# Side-chain edits to a minibinder against a HigA antidote protein

An aspartate projecting from a helix, beside a patch of hydrophobic side chains, marked this site on the target, a bacterial addiction module antidote protein of the HigA family.

Target sequence: MKETRIPPVHPGEVLLEDFLKPLEISQYRLAKEMKVYPRKINEIVLRKRSITADTALRLSRYFGTSAELWMNLQALYDLEKTRDEIEEKVEREVAPLVRDKLNLVPA

Starting 90-residue minibinder: MSNVELSKEELELAKKSYKEFKKNPIKGNPVHLLAELAKRPGLTKRMIAKAIEIMYERGYAPPNPDTSEETYIEIAKEAVEIIRELKKQQ

Predicted complex (target, then binder):
Amino acid sequence: MKETRIPPVHPGEVLLEDFLKPLEISQYRLAKEMKVYPRKINEIVLRKRSITADTALRLSRYFGTSAELWMNLQALYDLEKTRDEIEEKVEREVAPLVRDKLNLVPA
Amino acid sequence: MSNVELSKEELELAKKSYKEFKKNPIKGNPVHLLAELAKRPGLTKRMIAKAIEIMYERGYAPPNPDTSEETYIEIAKEAVEIIRELKKQQ
């Protein structure tokens, strides 16, 4: 089914627009407090780098959110981006599991 | 719901926020309403970050770009309620 597609939201956009900007925290300050190189944060914000589990744990410690917030945003982004690219190929190449026969009710 | 009503000030902020959301759905989502509420006394940046997380967990952020004003106002009520609850836990 084809429909108007809204691009999936990268977790770096969420970090920038919904955390850093509203809370008035610079990328440099975030990187310093998280003990990561500023380039890592900048690349995440520019949607050039994924949030890893290590980064998610550091973000969660700093902001007081769960690490799962960040990991789930990343997983959703990865899935939806990949779906746009390969779903039709996967449907052609991978057959659904064949249903096993059920045991018969004894007579 | 017992605490679903917005104050006159909160309602006006929510309506203003909705106008910005319709102009730019990504940058005008309801979490920016939380940022305006965060200027009130008694809220810390960690509390606002937690409120933002709760908005994401409940599926209120980001809203669908086609979200109606009525639905957006209901989301704003949830944002205000989340803030009020977090303040009670201080």
């Amino acid at each position: 089914m084809k429909e108007t597609r809204i691009p999936p939201v990268h977790p770096g956009e969420v970090l920038l627009e919904d955390f850093l900007k509203p809370l008035e925290i610079s990328q440099y300050r975030l990187a310093k407090e998280m003990k990561v190189y500023p380039r890592k944060i900048n690349e995440i914000v520019l949607r050039k780098r994924s949030i890893t589990a290590d980064t998610a744990l550091r973000l969660s410690r700093y902001f007081g959110t769960s690490a799962e917030l960040w990991m789930n945003l990343q997983a959703l982004y990865d899935l939806e981006k990949t779906r746009d690219e390969i779903e039709e190929k996967v449907e052609r190449e991978v057959a659904p599991l064949v249903r096993d026969k059920l045991n018969l009710v004894p007579a | 719901m017992s605490n679903v009503e917005l104050s006159k000030e909160e309602l006006e902020l929510a309506k203003k926020s909705y106008k910005e959301f319709k102009k730019n759905p990504i940058k005008g989502n309801p979490v920016h309403l939380l940022a305006e509420l965060a200027k009130r006394p008694g809220l810390t940046k960690r509390m606002i970050a937690k409120a933002i997380e709760i908005m994401y967990e409940r599926g209120y952020a980001p809203p669908n770009p086609d979200t109606s004003e009525e639905t957006y106002i209901e989301i704003a009520k949830e944002a205000v309620e989340i803030i009020r609850e977090l303040k009670k836990q201080q």

All structures here were modeled rather than measured, and every effect on binding is a prediction drawn from them.

At the start, the aspartate, target D18, formed hydrogen bonds with binder N29 and Y56. The binder's third helix lay across target F19, L23, F63 and L69, while its second helix met target E17, D18 and P22. In each step, a script edited the incumbent, meaning the best design so far. Edited positions always belong to the binder.

## Step 1. K27->R and A49->V

Loop residue K27, which grazed target E17, became arginine, and A49, resting against target F19 and F63 from helix 3, became valine. The variant scored below the incumbent and could not be placed reliably on the target. A branched side chain may have crowded the phenylalanines, although the edits were not tested separately.

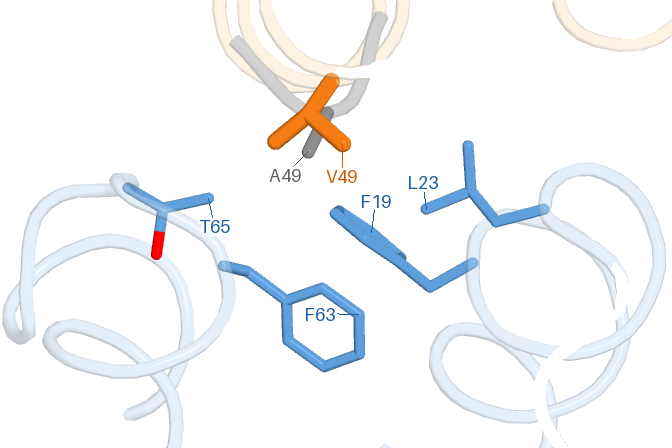
Binder A49->V near target F19, L23, F63 and T65, with the old side chain gray, the new one orange and target residues blue. These views use one predicted model apiece and draw its polar contacts as dashes; the discussion ignores those that don't recur across predictions.

## Step 2. A35->V and A49->L

Two alanines were enlarged: A35, on helix 2 against target P22, and A49, against target F19 and F63. The combination was computed to be strongly unfavorable, and no dependable binding geometry emerged. Leucine suits aromatic neighbors chemically, so the likelier difficulty at position 49 was lack of room.

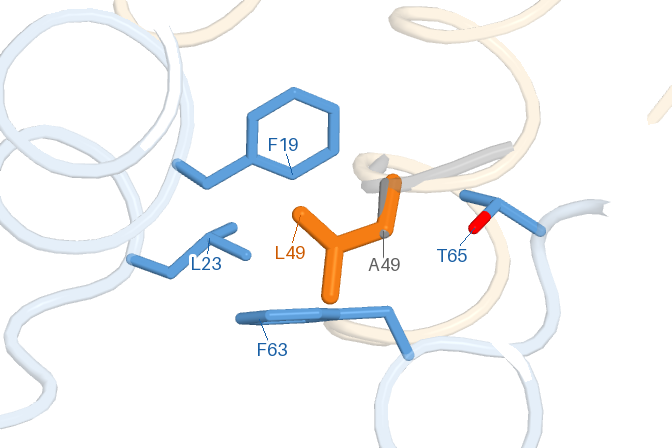
Binder A49->L, overlaid on the earlier pose, with target F19, L23, F63 and T65.

## Step 3. K45->E and Y56->V

On helix 3, K45 lay against target L23 and hydrogen-bonded to its backbone, while Y56 contacted target V14, D18 and L73. With glutamate and valine in their places, the design scored far below the incumbent. Its placement was uncertain. Neither replacement could ordinarily donate the original hydrogen bond, and valine probably left the ring's space unfilled.

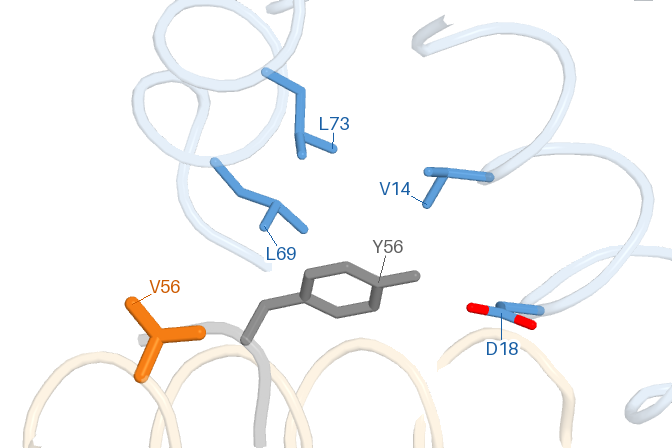
Binder Y56->V, overlaid on the earlier pose, with target V14, D18, L69 and L73.

## Step 4. K27->E and R46->A

K27, near target E17, was reversed in charge. Alanine replaced R46, a helix 3 residue that touched target F63 and hydrogen-bonded to the backbone of target R61 and Y62. This step was computed to be unfavorable. E27 brought a like charge close to target E17, and A46 only brushed target F63, so repulsion and lost hydrogen bonds were both plausible causes.

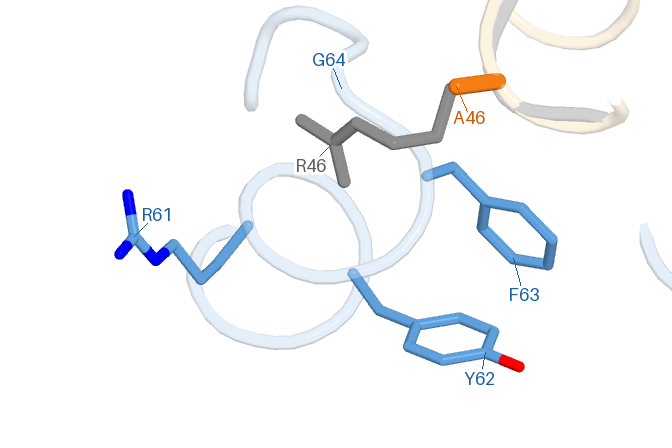
Binder R46->A beside target R61, Y62, F63 and G64.

## Step 5. I26->S and H32->N

Serine replaced loop residue I26, which leaned on target E13, and asparagine replaced H32 of helix 2, which hydrogen-bonded to the backbone of target E17. The variant scored about level with the incumbent and was not kept. S26 merely skimmed target E17, as N32 did target P22, suggesting that the original contacts had contributed little.

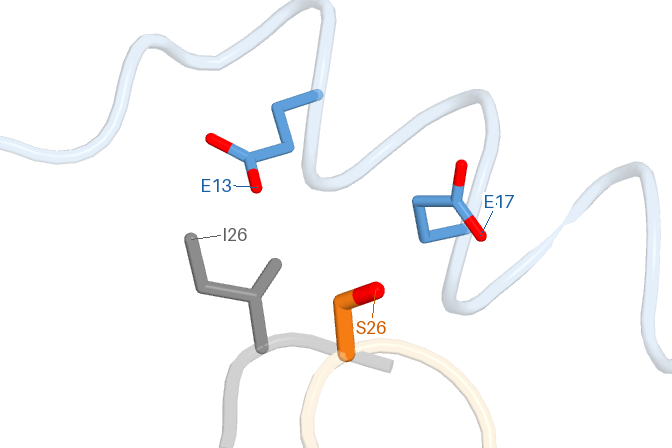
Binder I26->S beside target E13 and E17.

## Step 6. V31->S and A35->V

On helix 2, V31, in contact with target D18, became serine, and A35, against target P22, became valine. The result scored above the incumbent, and both edits were carried forward. S31 hydrogen-bonded to the side chain and backbone of target D18 and also reached target P22. V35 stayed on that proline, and binder R46 gained contact with target G64. Either the new polar bonds or fuller coverage of the proline could have helped. The tolerance of V35 here also pointed to leucine as the problem in step 2.

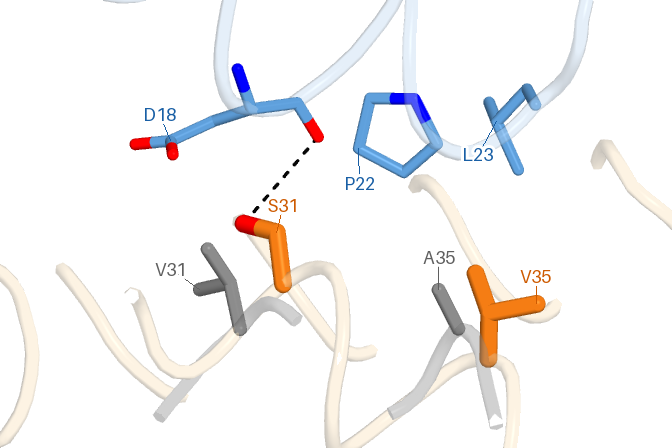
Binder V31->S and A35->V with target D18, P22 and L23.

## Step 7. H32->E and R46->K

H32 now rested on target K21 and P22, while R46 hydrogen-bonded to the backbone of target R61 and touched target F63 and G64. Substituting glutamate and lysine was computed to be highly unfavorable. E32 made no lasting contact, and K46 only grazed target Y62 and F63. Positive charge alone apparently did not reproduce the interactions of arginine's broad guanidinium group, though the glutamate may have shared the cost.

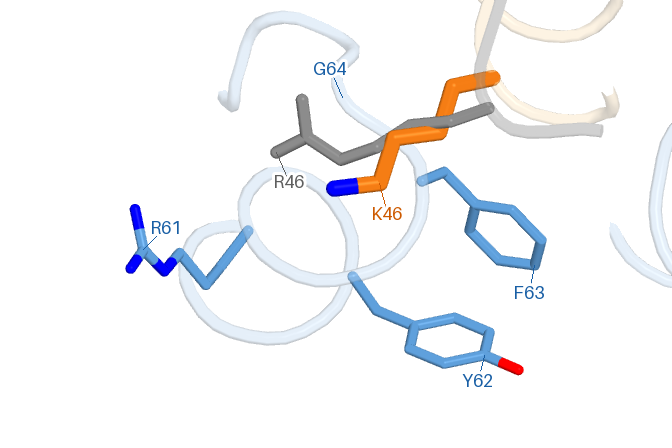
Binder R46->K beside target R61, Y62, F63 and G64.

## Step 8. R46->E and I75->F

Glutamate took the place of R46 next to target R61, F63 and G64, and phenylalanine that of I75, off the interface on helix 4. The pair scored far below the incumbent. E46 kept only a faint contact with target F63, F75 remained away from the target, and binder H32 picked up target E17. A carboxylate cannot donate hydrogen bonds to backbone carbonyls, which may explain the loss, but F75 could also have disturbed the fold.

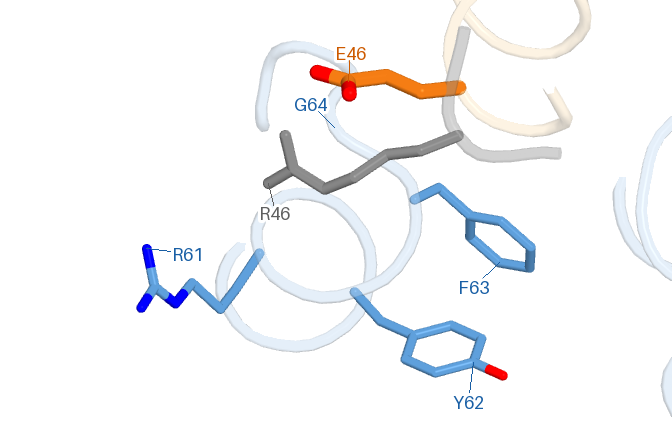
Binder R46->E beside target R61, Y62, F63 and G64.

## Step 9. H32->Y and R46->H

H32, against target K21 and P22, became tyrosine, and R46, bonded to the backbone of target R61, became histidine. Together they were computed to be unfavorable. Y32 kept the same neighbors, while H46 touched target F63 and hydrogen-bonded to the backbone of target Y62. Having lost target R61 and G64, the shorter histidine seemed only a partial substitute for arginine.

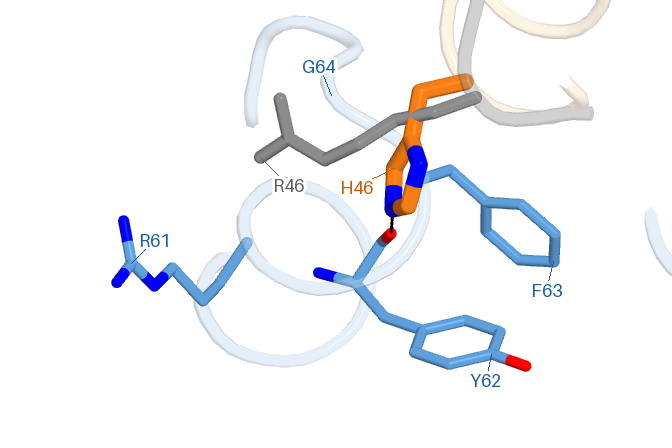
Binder R46->H beside target R61, Y62, F63 and G64.

## Step 10. S31->V and V80->L

S31, which hydrogen-bonded to target D18 and touched target P22, reverted to valine. V80, on helix 4 with no stable target contact, became leucine. This design scored above the incumbent and replaced it. V31 lay against target D18 without the hydrogen bonds, so those were evidently dispensable. L80 stayed off the interface, and the contacts did not explain the gain; better packing within the binder was one possibility.

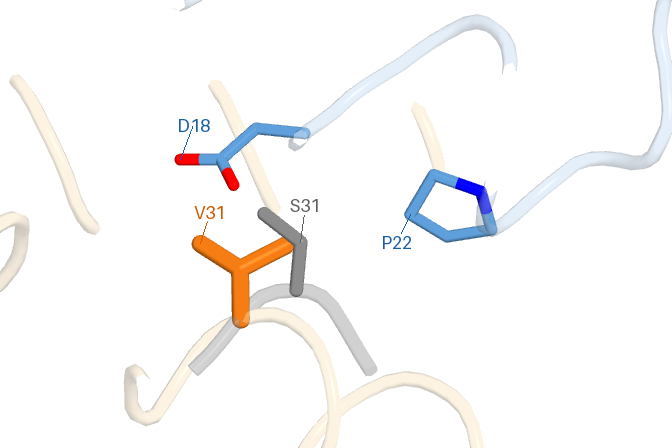
Binder S31->V beside target D18 and P22.

## Step 11. I26->N and E53->S

I26, by now only skimming target E13, became asparagine. Serine replaced E53 of helix 3, which lay against target T65 and L69 and hydrogen-bonded to the backbone and side chain of target S66. The step was computed to be strongly unfavorable. The binder adopted a different pose, with S53 at target L69, N72 and L73 and N26 brushing target R83 and E87. Glutamate's bonds to target S66 had probably helped hold the helix in register.

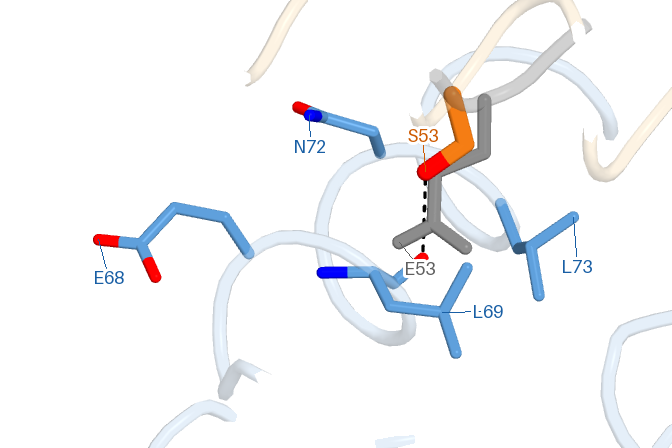
Binder E53->S, with the old binder overlaid on the new pose, near target E68, L69, N72 and L73.

## Step 12. H32->F and K50->A

H32, again hydrogen-bonded to the backbone of target E17, became phenylalanine, and K50, a helix 3 residue glancing off target G64, became alanine. The variant scored far below the incumbent. Neither new residue held a contact, and binder R46 lost both its bond to the backbone of target R61 and its contact with target F63. Since histidine had been replaceable in step 5, this indirect disruption may have mattered more.

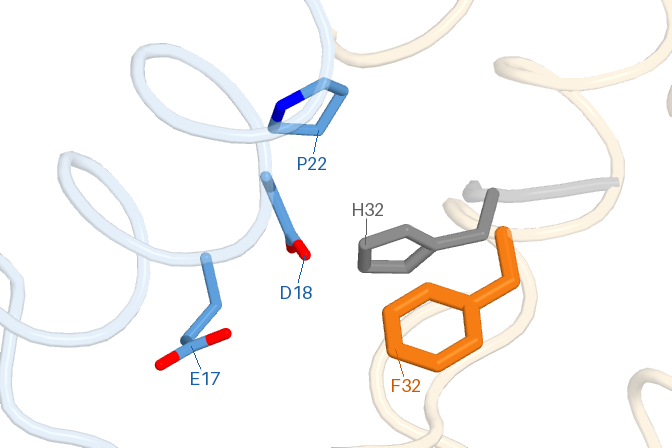
Binder H32->F beside target E17, D18 and P22.

## Step 13. V31->E and Y56->N

Both edited residues contacted target D18, with Y56 also hydrogen-bonding to it and reaching target V14, L69 and L73. Their exchange for glutamate and asparagine was computed to be very unfavorable, leaving the complex poorly defined. E31 would likely have put an acid beside the aspartate, and N56 seemed too small and polar for the hydrophobic surroundings.

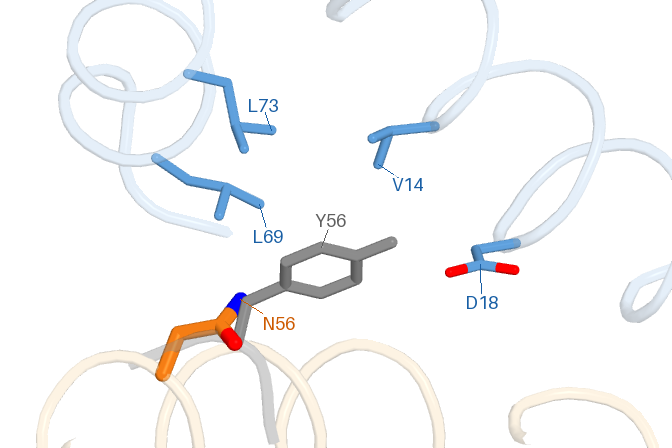
Binder Y56->N, overlaid on the earlier pose, with target V14, D18, L69 and L73.

## Step 14. N29->Q and K45->V

Loop residue N29, a hydrogen-bond partner of target D18, was lengthened to glutamine, and K45, bonded to the backbone of target L23, became valine. The resulting design scored far below the incumbent, with no trustworthy orientation. The extra methylene may have misplaced the amide, while valine had no side-chain donor to offer.

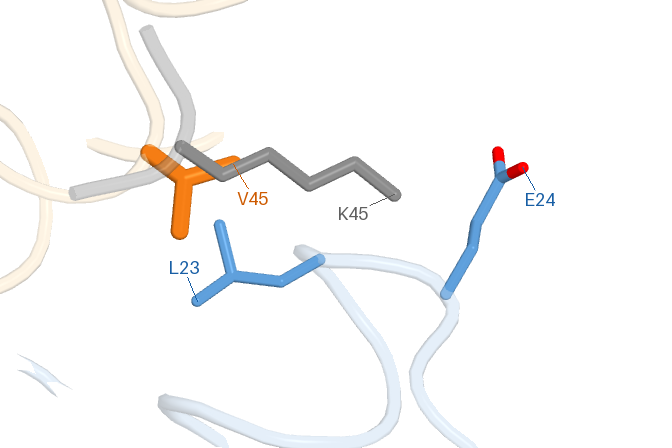
Binder K45->V beside target L23 and E24.

## Step 15. N29->S and A49->T

Serine replaced N29 at target D18, and threonine replaced A49 at target F19 and F63. These edits were computed to be highly unfavorable, and the model settled on no reliable arrangement. Serine may have fallen short of the aspartate, and threonine would have brought both bulk and a hydroxyl to a close hydrophobic contact.

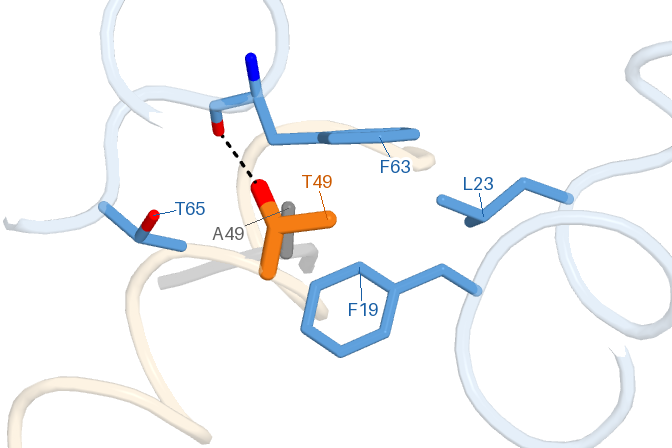
Binder A49->T beside target F19, L23, F63 and T65.

## Step 16. I52->T and Y56->E

I52, on helix 3 against target F19, became threonine. One turn along, Y56, bonded to target D18 amid target V14, L69 and L73, became glutamate. The variant scored far below the incumbent and lacked a credible pose. Both edits removed hydrophobic surface, and target D18 would probably have repelled the new carboxylate.

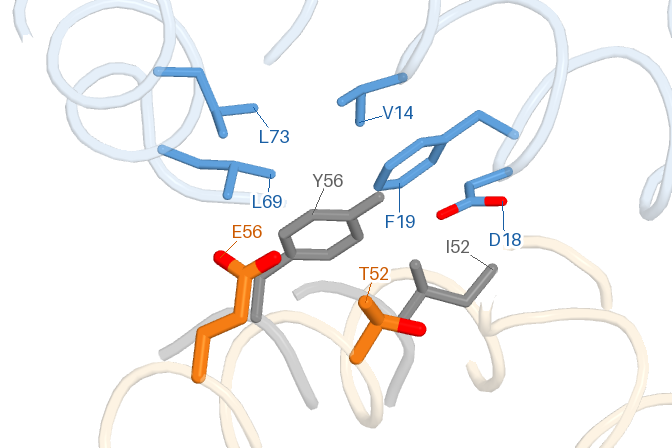
Binder Y56->E and I52->T, overlaid on the earlier pose, with target V14, D18, F19, L69 and L73.

## Step 17. P41->E and E57->L

Neither P41 of helix 2 nor E57 of helix 3 made a persistent target contact. Changing them to glutamate and leucine was computed to be favorable, and both edits were retained. The new residues also stayed off the target, but binder K39 gained a salt bridge with target E24 and a hydrogen bond to the backbone of target P22. Binder R46 lost a bond to the backbone of target Y62. Removing proline may have let helix 2 adjust and bring K39 into reach, although neither edit was isolated.

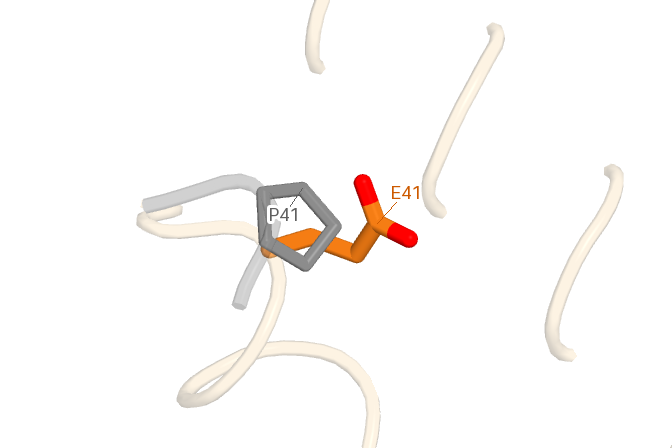
Binder P41->E, with no target residue near enough to be drawn.

## Step 18. K27->R and R46->K

K27, lightly touching target E17, became arginine, and R46, now resting only on target G64, became lysine. The swap scored below the incumbent. R27 formed a salt bridge with target E17, whereas K46 scarcely reached target F63 and G64. A salt bridge at the rim competes with water, and this one perhaps could not offset the looser fit at position 46.

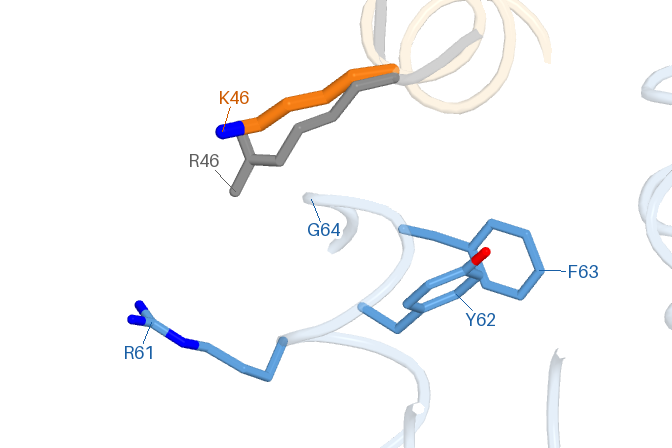
Binder R46->K beside target R61, Y62, F63 and G64.

## Step 19. K45->I and A49->I

Isoleucine replaced both K45, which lay along target L23 and bonded to its backbone, and A49, which met target F19 and F63. The change was computed to be strongly unfavorable. I45 lost the hydrogen bond and hardly met target L23, while I49 contacted target L23 and F63 but not F19. Binder I26 and P62 both lost target I6, consistent with added bulk levering the binder away.

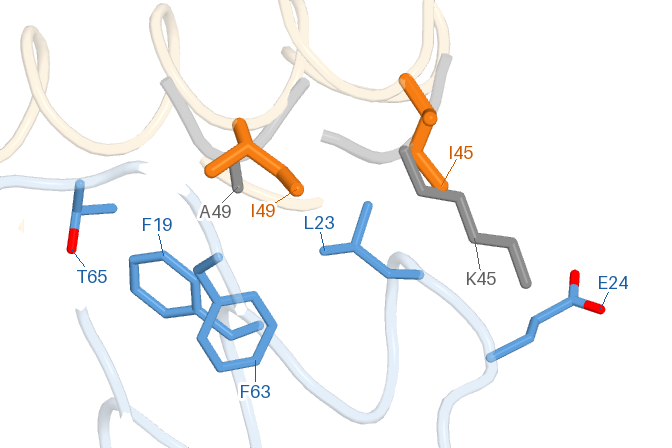
Binder A49->I and K45->I with target F19, L23, E24, F63 and T65.

## The final design

The incumbent from step 17 was the best overall. It carried A35->V, P41->E, E57->L and V80->L, scored far above the starting design, and had a confidently predicted interface. Of the changed residues, only V35 steadily touched the target.

Final sequence: MSNVELSKEELELAKKSYKEFKKNPIKGNPVHLLVELAKREGLTKRMIAKAIEIMYLRGYAPPNPDTSEETYIEIAKEALEIIRELKKQQ

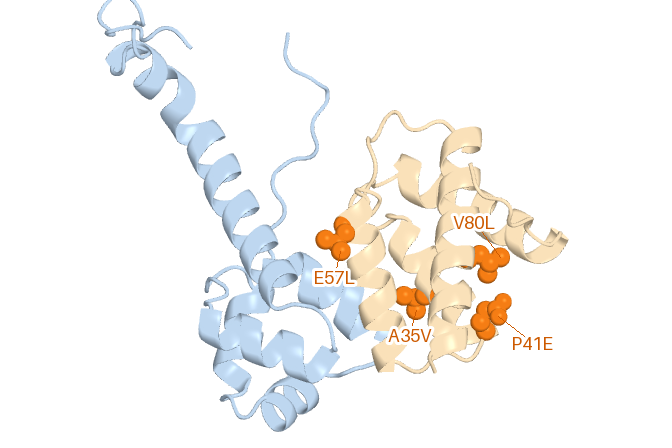
The final complex, with the target pale blue, the binder pale orange and side chains that differ from the start as orange spheres.

## What the predictions favored

Because edits came in pairs, the preferences at single positions are inferences. Binder helix 3 appeared to carry the interface. The predictions favored tyrosine at 56, bonding to target D18 while covering target V14, L69 and L73; a hydrophobic residue at 52, on target F19; and alanine at 49, close against target F19 and F63. Around these, they favored polar side chains of the appropriate reach: glutamate at 53 for target S66, lysine at 45 for the backbone of target L23, arginine at 46 near target G64, and, in the loop, asparagine at 29 for target D18.

On helix 2, the best design placed valine at 31 and 35 against target D18 and P22, and lysine at 39 beside target E24. Positions outside the interface were worth varying, whereas a new salt bridge did not guarantee a predicted gain. The changes to avoid were larger residues at 49, small or acidic replacements at 56, new acids near target E17 and D18, and loss of the long polar side chains at 45, 46 and 53.